Researcher: The target is a DUF4352 domain-containing protein from Streptomyces: MGDSLDLTGLEDGESLAVTVVKVVDPARAENDFSTPDAGKRFVAVQFRLKNTGTAAYSDSPSNGARLVDAQGQSFDPTYEDTAAGPGFPGSVTAAPGDSVLGFITFEVPVGSRIAKVQFTMSSGFAGDTGQWEVPAR

The starting binder is this nanobody: EVQLVESGGGLVQPGGSLTLSCAASGSPVTKLEVAWYRQAPGKKRELVAGIAPYGYKNYMDSVKGRFTISRDNAKNSVYLQMNSLRAEDTAVYYCAALEFSGAERYQYWGQGTLVTVSS

Structure prediction before any mutation:
């Protein structure tokens, strides 16, 4: 964790240096109306996205993010905020050289041990997927 | 195997409307991330709109307020409603989908449907 991976997007000139800054597991729900379903918990992952390309970055980062558990099951993000910190807006833009920071929330079964974080540019359609190991708790 | 078939493209006047359809087979559309991309002649392909498996929607800035992505689970289809069309919206529109199996992701692309906005 904390390592930066260089990823490329679907189109020429699109690239990011992507850092998983922290993983908050479990992440506390922000309020009583946005709680995990029974048998599940929130996990919040903070990403830093630095535009290292020549094109402006414009995407929804959550569309490219996934968690993978120790048994190889993967999980989509939710669009809930947690007490861990502010999430990305629904659409993120960054000029070349700029960075953006935000949390992405996942709802996973309480029995699942999260082992990996994955991120793929261009809402997951780029050919280049970054993967970070999550230490055992 | 996921297959995607687009329809609904055509010629339309500026200010007009079209609805594009993407019929999916091989997976419930509720398990797919589905997006519309477009490519104009001589331009890079660009993301227009997307819909996540749980229903979250996103749009590129230039189409916000004019285009709406939606999903019909019973018909296993995704739609792009395009209103207030402009010449700059002329492009081949592609439906694309992501399917996840464990740590693997698979992407699928439709054949494209041409939208021409011309006076």
């Amino acid at each position: 964790m904390g390592d930066s991976l260089d990823l490329t997007g679907l189109e020429d000139g699109e690239s990011l240096a992507v850092t998983v800054v922290k993983v908050v597991d479990p992440a506390r729900a922000e309020n009583d109306f946005s709680t995990p379903d029974a048998g599940k918990r929130f996990v919040a992952v903070q990403f830093r996205l630095k535009n290292t390309g020549t094109a402006a970055y414009s995407d929804s980062p959550s569309n490219g993010a996934r968690l993978v558990d120790a048994q190889g099951q993967s999980f989509d993000p939710t669009y809930e905020d947690t007490a861990a910190g502010p999430g990305f807006p629904g659409s993120v833009t960054a000029a070349p050289g700029d960075s953006v920071l935000g949390f992405i929330t996942f709802e996973v079964p309480v029995g699942s041990r999260i082992a990996k974080v994955q991120f793929t540019m261009s809402s997951g359609f780029a050919g280049d997927t970054g993967q970070w190991e999550v230490p055992a708790r | 195997e996921v297959q995607l078939v687009e329809s609904g493209g055509g010629l339309v006047q500026p200010g007009g409307s079209l609805t594009l359809s993407c019929a999916a087979s091989g997976s419930p559309v509720t398990k797919l991330e589905v997006a519309w991309y477009r490519q104009a002649p001589g331009k890079k392909r660009e993301l227009v709109a997307g819909i996540a498996p749980y229903g979250y929607k996103n749009y590129m800035d230039s189409v916000k307020g004019r285009f709406t992505i939606s999903r019909d689970n019973a018909k296993n289809s995704v739609y792009l409603q395009m209103n207030s069309l402009r010449a700059e919206d002329t492009a081949v529109y592609y439906c694309a989908a992501l399917e996840f199996s464990g740590a693997e992701r698979y992407q699928y692309w439709g054949q494209g449907t041409l939208v021409t906005v011309s006076s």

What is the site like?

Modeller: Mostly loops and strands, with the target's hydrophobic L10, Y79 and F125 among serines, glycines and charged residues such as E11 and R66. All structures here, and all verdicts on binding, are computed rather than measured. Each variant is compared with the template, the best design so far.

Researcher: Is the L98Y variant, altered in CDR3, a stronger binder than the start?

Modeller: The start has no reliable pose, so L98's contacts are unknown. The variant is predicted to be weaker. It cannot be placed either, so contacts offer no explanation.

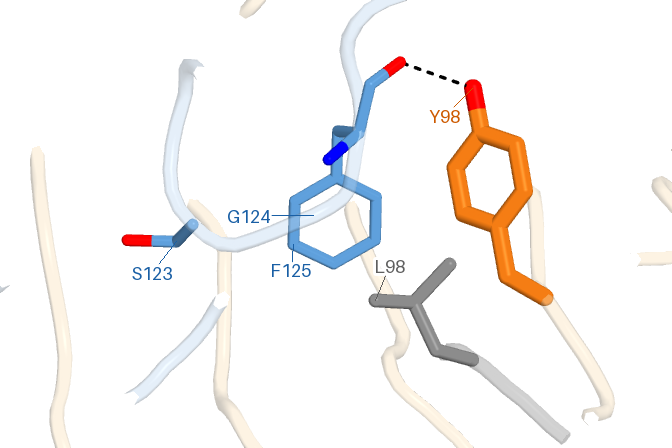
L98Y near target S123, G124 and F125, with the old side chain gray, the new one orange and target residues blue. These views use one predicted model apiece and draw its polar contacts as dashes; a bond that most other predictions lack is treated as absent in the text.

Researcher: Can you tell me whether Y56M/F100Q/R105S, in CDR2 and CDR3, improves or worsens binding?

Modeller: It worsens predicted binding. The pose stays uncertain, and no single substitution can be blamed.

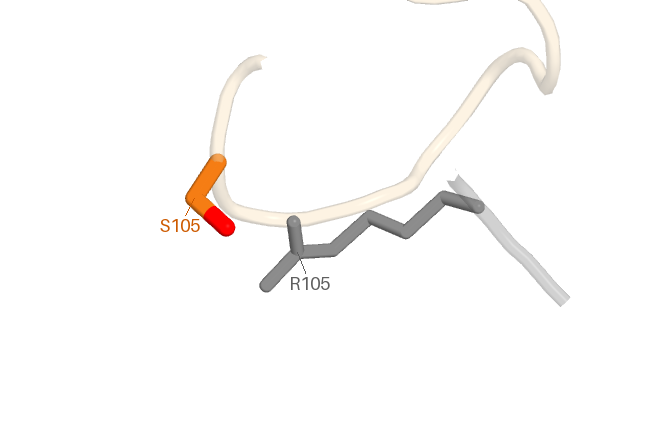
R105S, with the old binder laid onto the new pose and no target residue close enough to draw.

Researcher: In the model, does Y59H/L98T/Q107I, in the same loops, tighten or loosen the complex?

Modeller: It loosens the modelled complex, again with no dependable contacts to interpret.

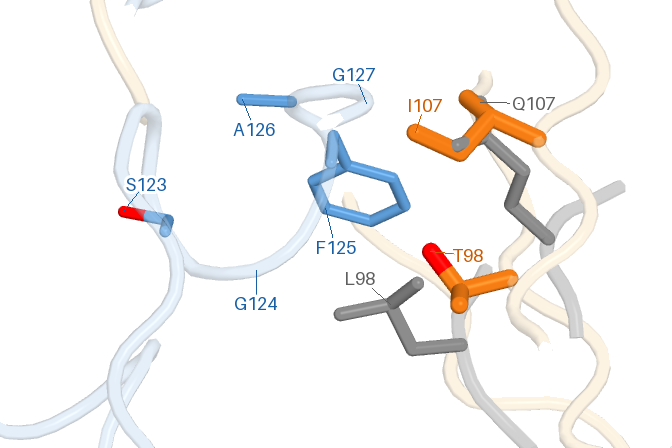
Q107I and L98T beside target residues S123 to G127.

Researcher: What does N58Q/R105Q/Q107L, also spanning CDR2 and CDR3, do to the strength of the complex?

Modeller: It is predicted to weaken it, and the placement remains unresolved. The start is still the template.

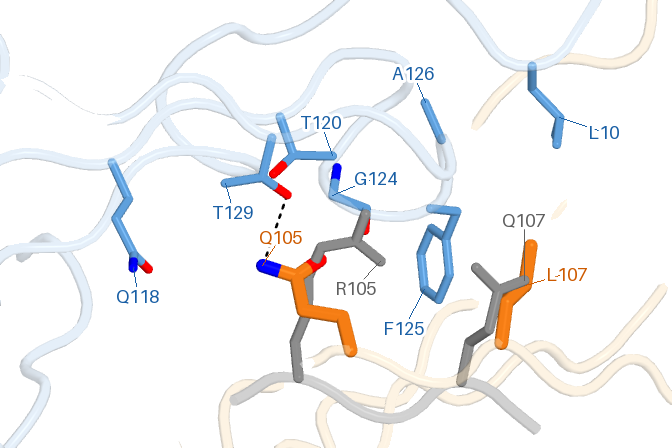
R105Q and Q107L with target residues including L10, G124, F125 and A126.

Researcher: Explain whether E33S, replacing a CDR1 glutamate whose contacts are unknown, gains or loses affinity.

Modeller: It gains a great deal of predicted affinity and becomes the template. The nanobody now has a defined pose, yet its S33 only grazes target F125. The benefit probably comes from removing glutamate, whose length and charge would be costly to bury near that hydrophobic ring.

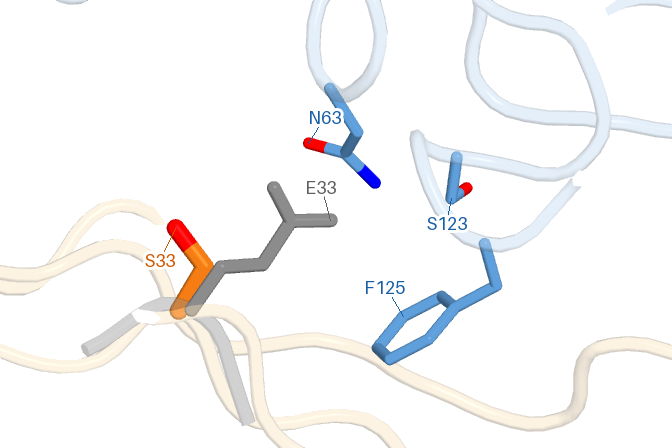
E33S with target N63, S123 and F125.

Researcher: The binder's Q107, in CDR3, lies against target F125 and hydrogen-bonds to its backbone. Should I prioritize Q107V?

Modeller: No, deprioritize it; predicted binding falls. Valine still touches F125 but cannot make the side-chain hydrogen bond, and binder A52 loses contact with target Y79. Either loss could contribute.

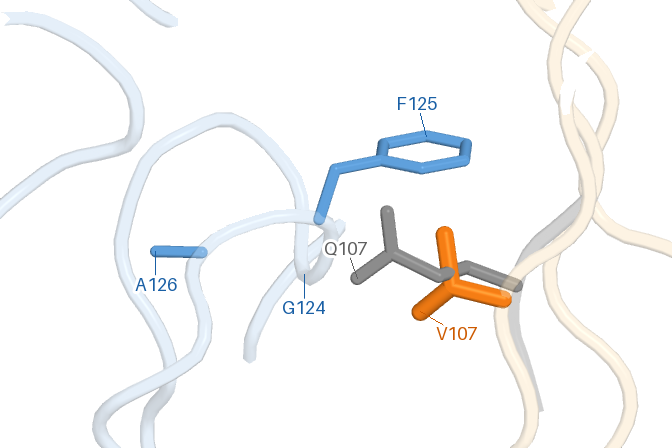
Q107V with target G124, F125 and A126.

Researcher: Is Q107L, replacing that same glutamine, a stronger binder than the template?

Modeller: No, it is predicted to be far weaker, and the pose becomes unreliable. Leucine also lacks the hydrogen-bonding amide, and may fit less easily than the shorter valine.

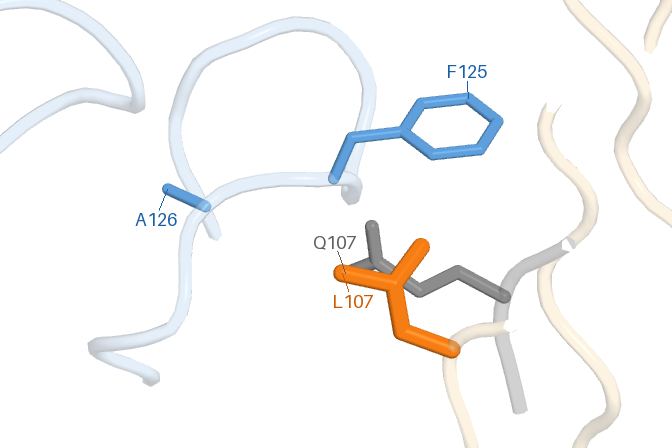
Q107L with target F125 and A126.

Researcher: The binder's F100, in CDR3, rests against target R66. Does F100E improve or worsen binding?

Modeller: It greatly worsens predicted binding, leaving no trustworthy pose. Glutamate might seem a natural partner for arginine, but arginine also offers a flat face to aromatic rings, and that may be what matters here.

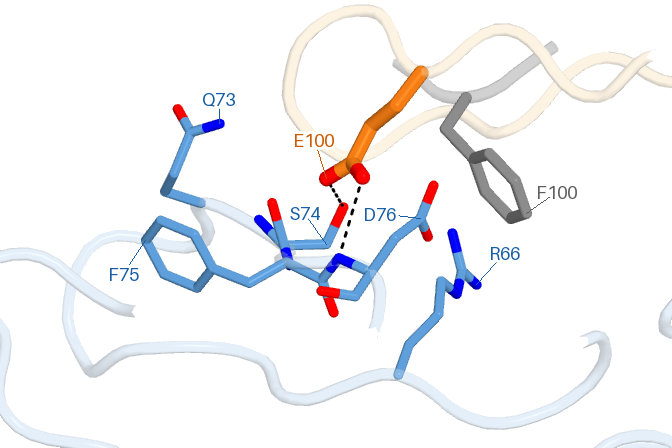
F100E with target R66 and Q73 to D76.

Researcher: A52, in the binder's CDR2, touches target Y79. Does A52L tighten or loosen the complex?

Modeller: Neither; the modelled strength is about the same, so the template keeps alanine. Leucine meets target N63 instead, and binder R45 gains a backbone hydrogen bond with target E11. The gains may simply offset the lost Y79 contact.

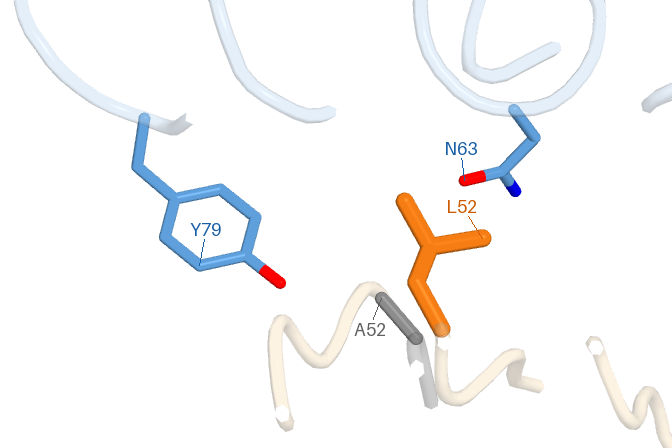
A52L with target N63 and Y79.

Researcher: In CDR3, L98 contacts target G124 and F125, F100 contacts target R66, and A103 contacts target V68. What does L98M/F100Y/A103S do to the complex?

Modeller: It weakens it sharply in the prediction, and the binder can no longer be placed reliably. Each substitution looks conservative, but added flexibility and polarity may together spoil the fit. Their shares cannot be separated.

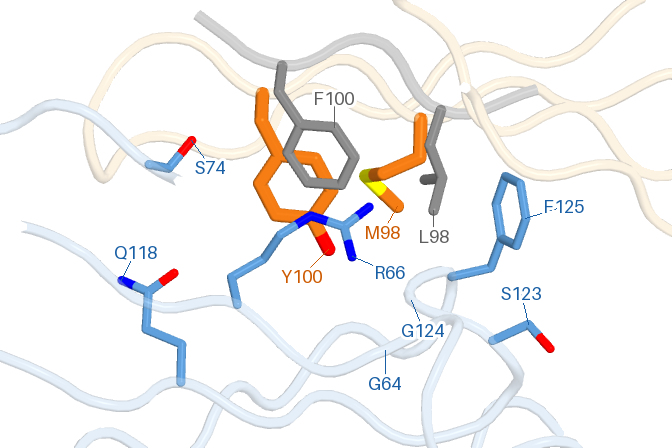
L98M and F100Y with target residues including R66, S74, G124 and F125.

Researcher: In CDR2, Y54 just brushes target P77, while N58 hydrogen-bonds to target S60 and N63 and touches S60 and G90. Binder Q107 still holds target F125. Does Y54S/N58F/Q107V gain or lose affinity?

Modeller: It gains predicted affinity and becomes the template. S54 makes no lasting contact, F58 lies against target S60 and N63, and V107 against F125. The binder's framework M60 also picks up target D59. Since Q107V alone is unfavorable, the CDR2 substitutions probably compensate, perhaps through the ring's broad surface, though neither is tested alone.

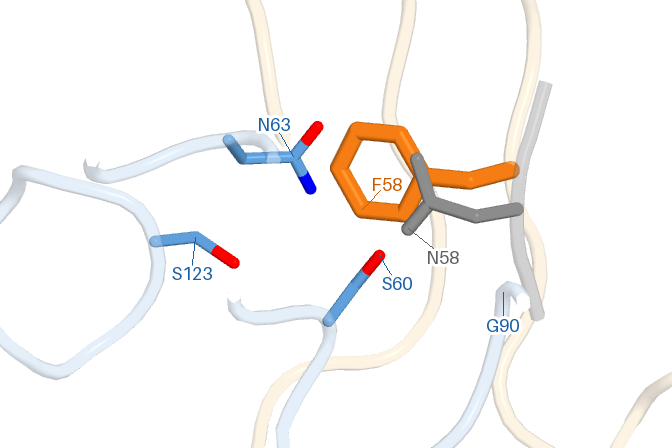
N58F with target S60, N63, G90 and S123.

Researcher: Binder A52 touches target Y79 in this template too. Should I prioritize A52F?

Modeller: No; predicted binding falls steeply. Phenylalanine still touches Y79, so that contact doesn't explain it. With leucine tolerated in the earlier template, a larger, rigid ring may exceed the available room.

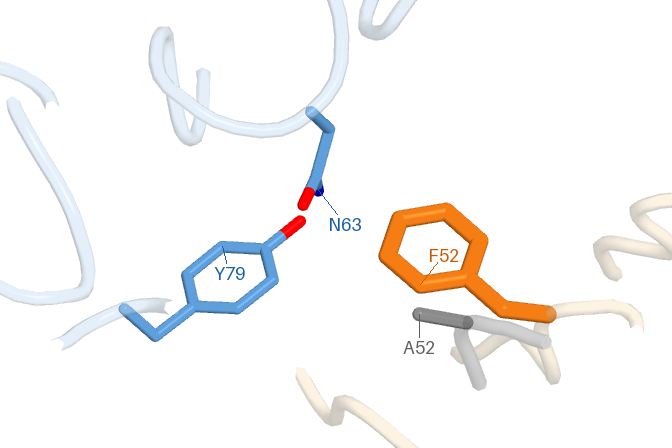
A52F with target N63 and Y79.

Researcher: Y56, in the binder's CDR2, also leans on target Y79. Is Y56F a stronger binder than the template?

Modeller: No, it is predicted to be about equivalent, and tyrosine stays. The ring keeps the Y79 contact, suggesting that the hydroxyl adds little.

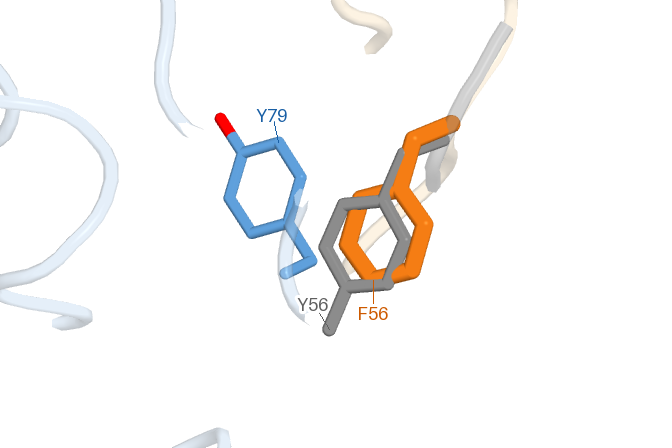
Y56F with target Y79.

Researcher: Does F100G, removing the binder's ring beside target R66, improve or worsen binding?

Modeller: It greatly worsens computed binding. Glycine makes no stable contact, and binder A103 loses target V68. As with glutamate, losing the ring is the likely cost, and glycine may also make CDR3 floppier.

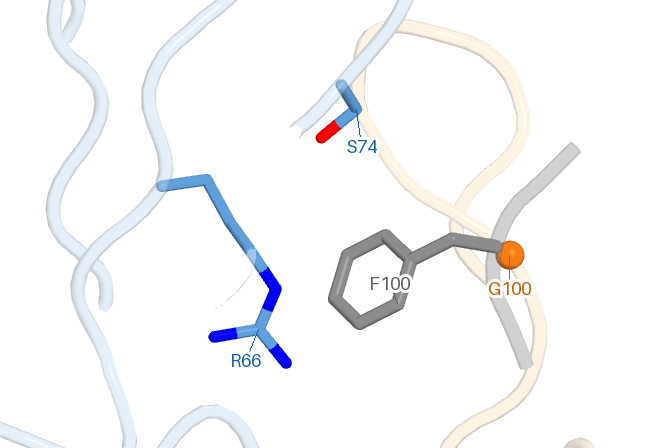
F100G with target R66 and S74.

Researcher: Back at binder Y56, against target Y79, does Y56W tighten or loosen the complex?

Modeller: It tightens the modelled complex and is kept. Tryptophan retains Y79 and reaches target G90, while binder D61 gains a hydrogen bond to target S91. The larger ring system probably covers surface that tyrosine and phenylalanine cannot.

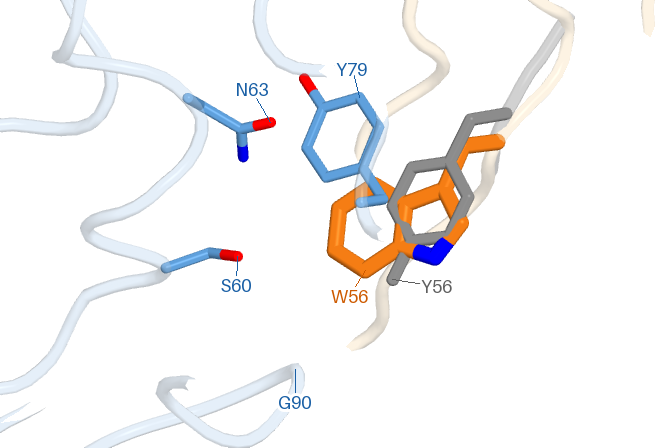
Y56W with target S60, N63, Y79 and G90.

Researcher: Which design ranks highest overall?

Modeller: E33S/Y54S/Y56W/N58F/Q107V, which has a confidently modelled interface and is predicted to bind far better than the start: EVQLVESGGGLVQPGGSLTLSCAASGSPVTKLSVAWYRQAPGKKRELVAGIAPSGWKFYMDSVKGRFTISRDNAKNSVYLQMNSLRAEDTAVYYCAALEFSGAERYVYWGQGTLVTVSS

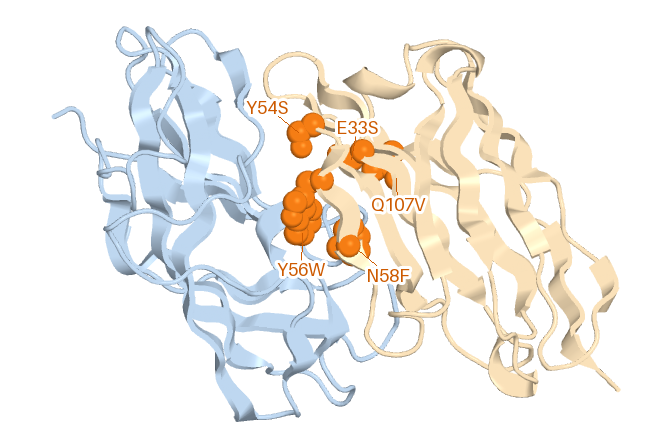
The whole final complex, with the target pale blue, the binder pale orange and side chains that differ from the start as orange spheres.

Researcher: So what does this target want from a binder?

Modeller: The predictions favor a hydrophobic cradle for target F125, formed by binder A35, Y37, A96, L98, V107 and W109, with Y37 and W109 also covering target L10. Polar contacts surround it: binder R45 forms a salt bridge with target E11, Y37 hydrogen-bonds to the target backbone at S122, and R105 does so at G124 and A126. Most of these roles are read from the structure rather than isolated by substitution.

At the varied binder positions, the predictions favor a small, uncharged serine at 33, tryptophan at 56 against target Y79 and G90, and phenylalanine at 100 against target R66. Alanine suffices at 52, and leucine is the best supported choice at 98. S54, F58 and V107 are supported only as a set. They disfavor glutamate at 33, phenylalanine at 52, removing the ring at 100, and replacing Q107 on its own with valine or, especially, leucine.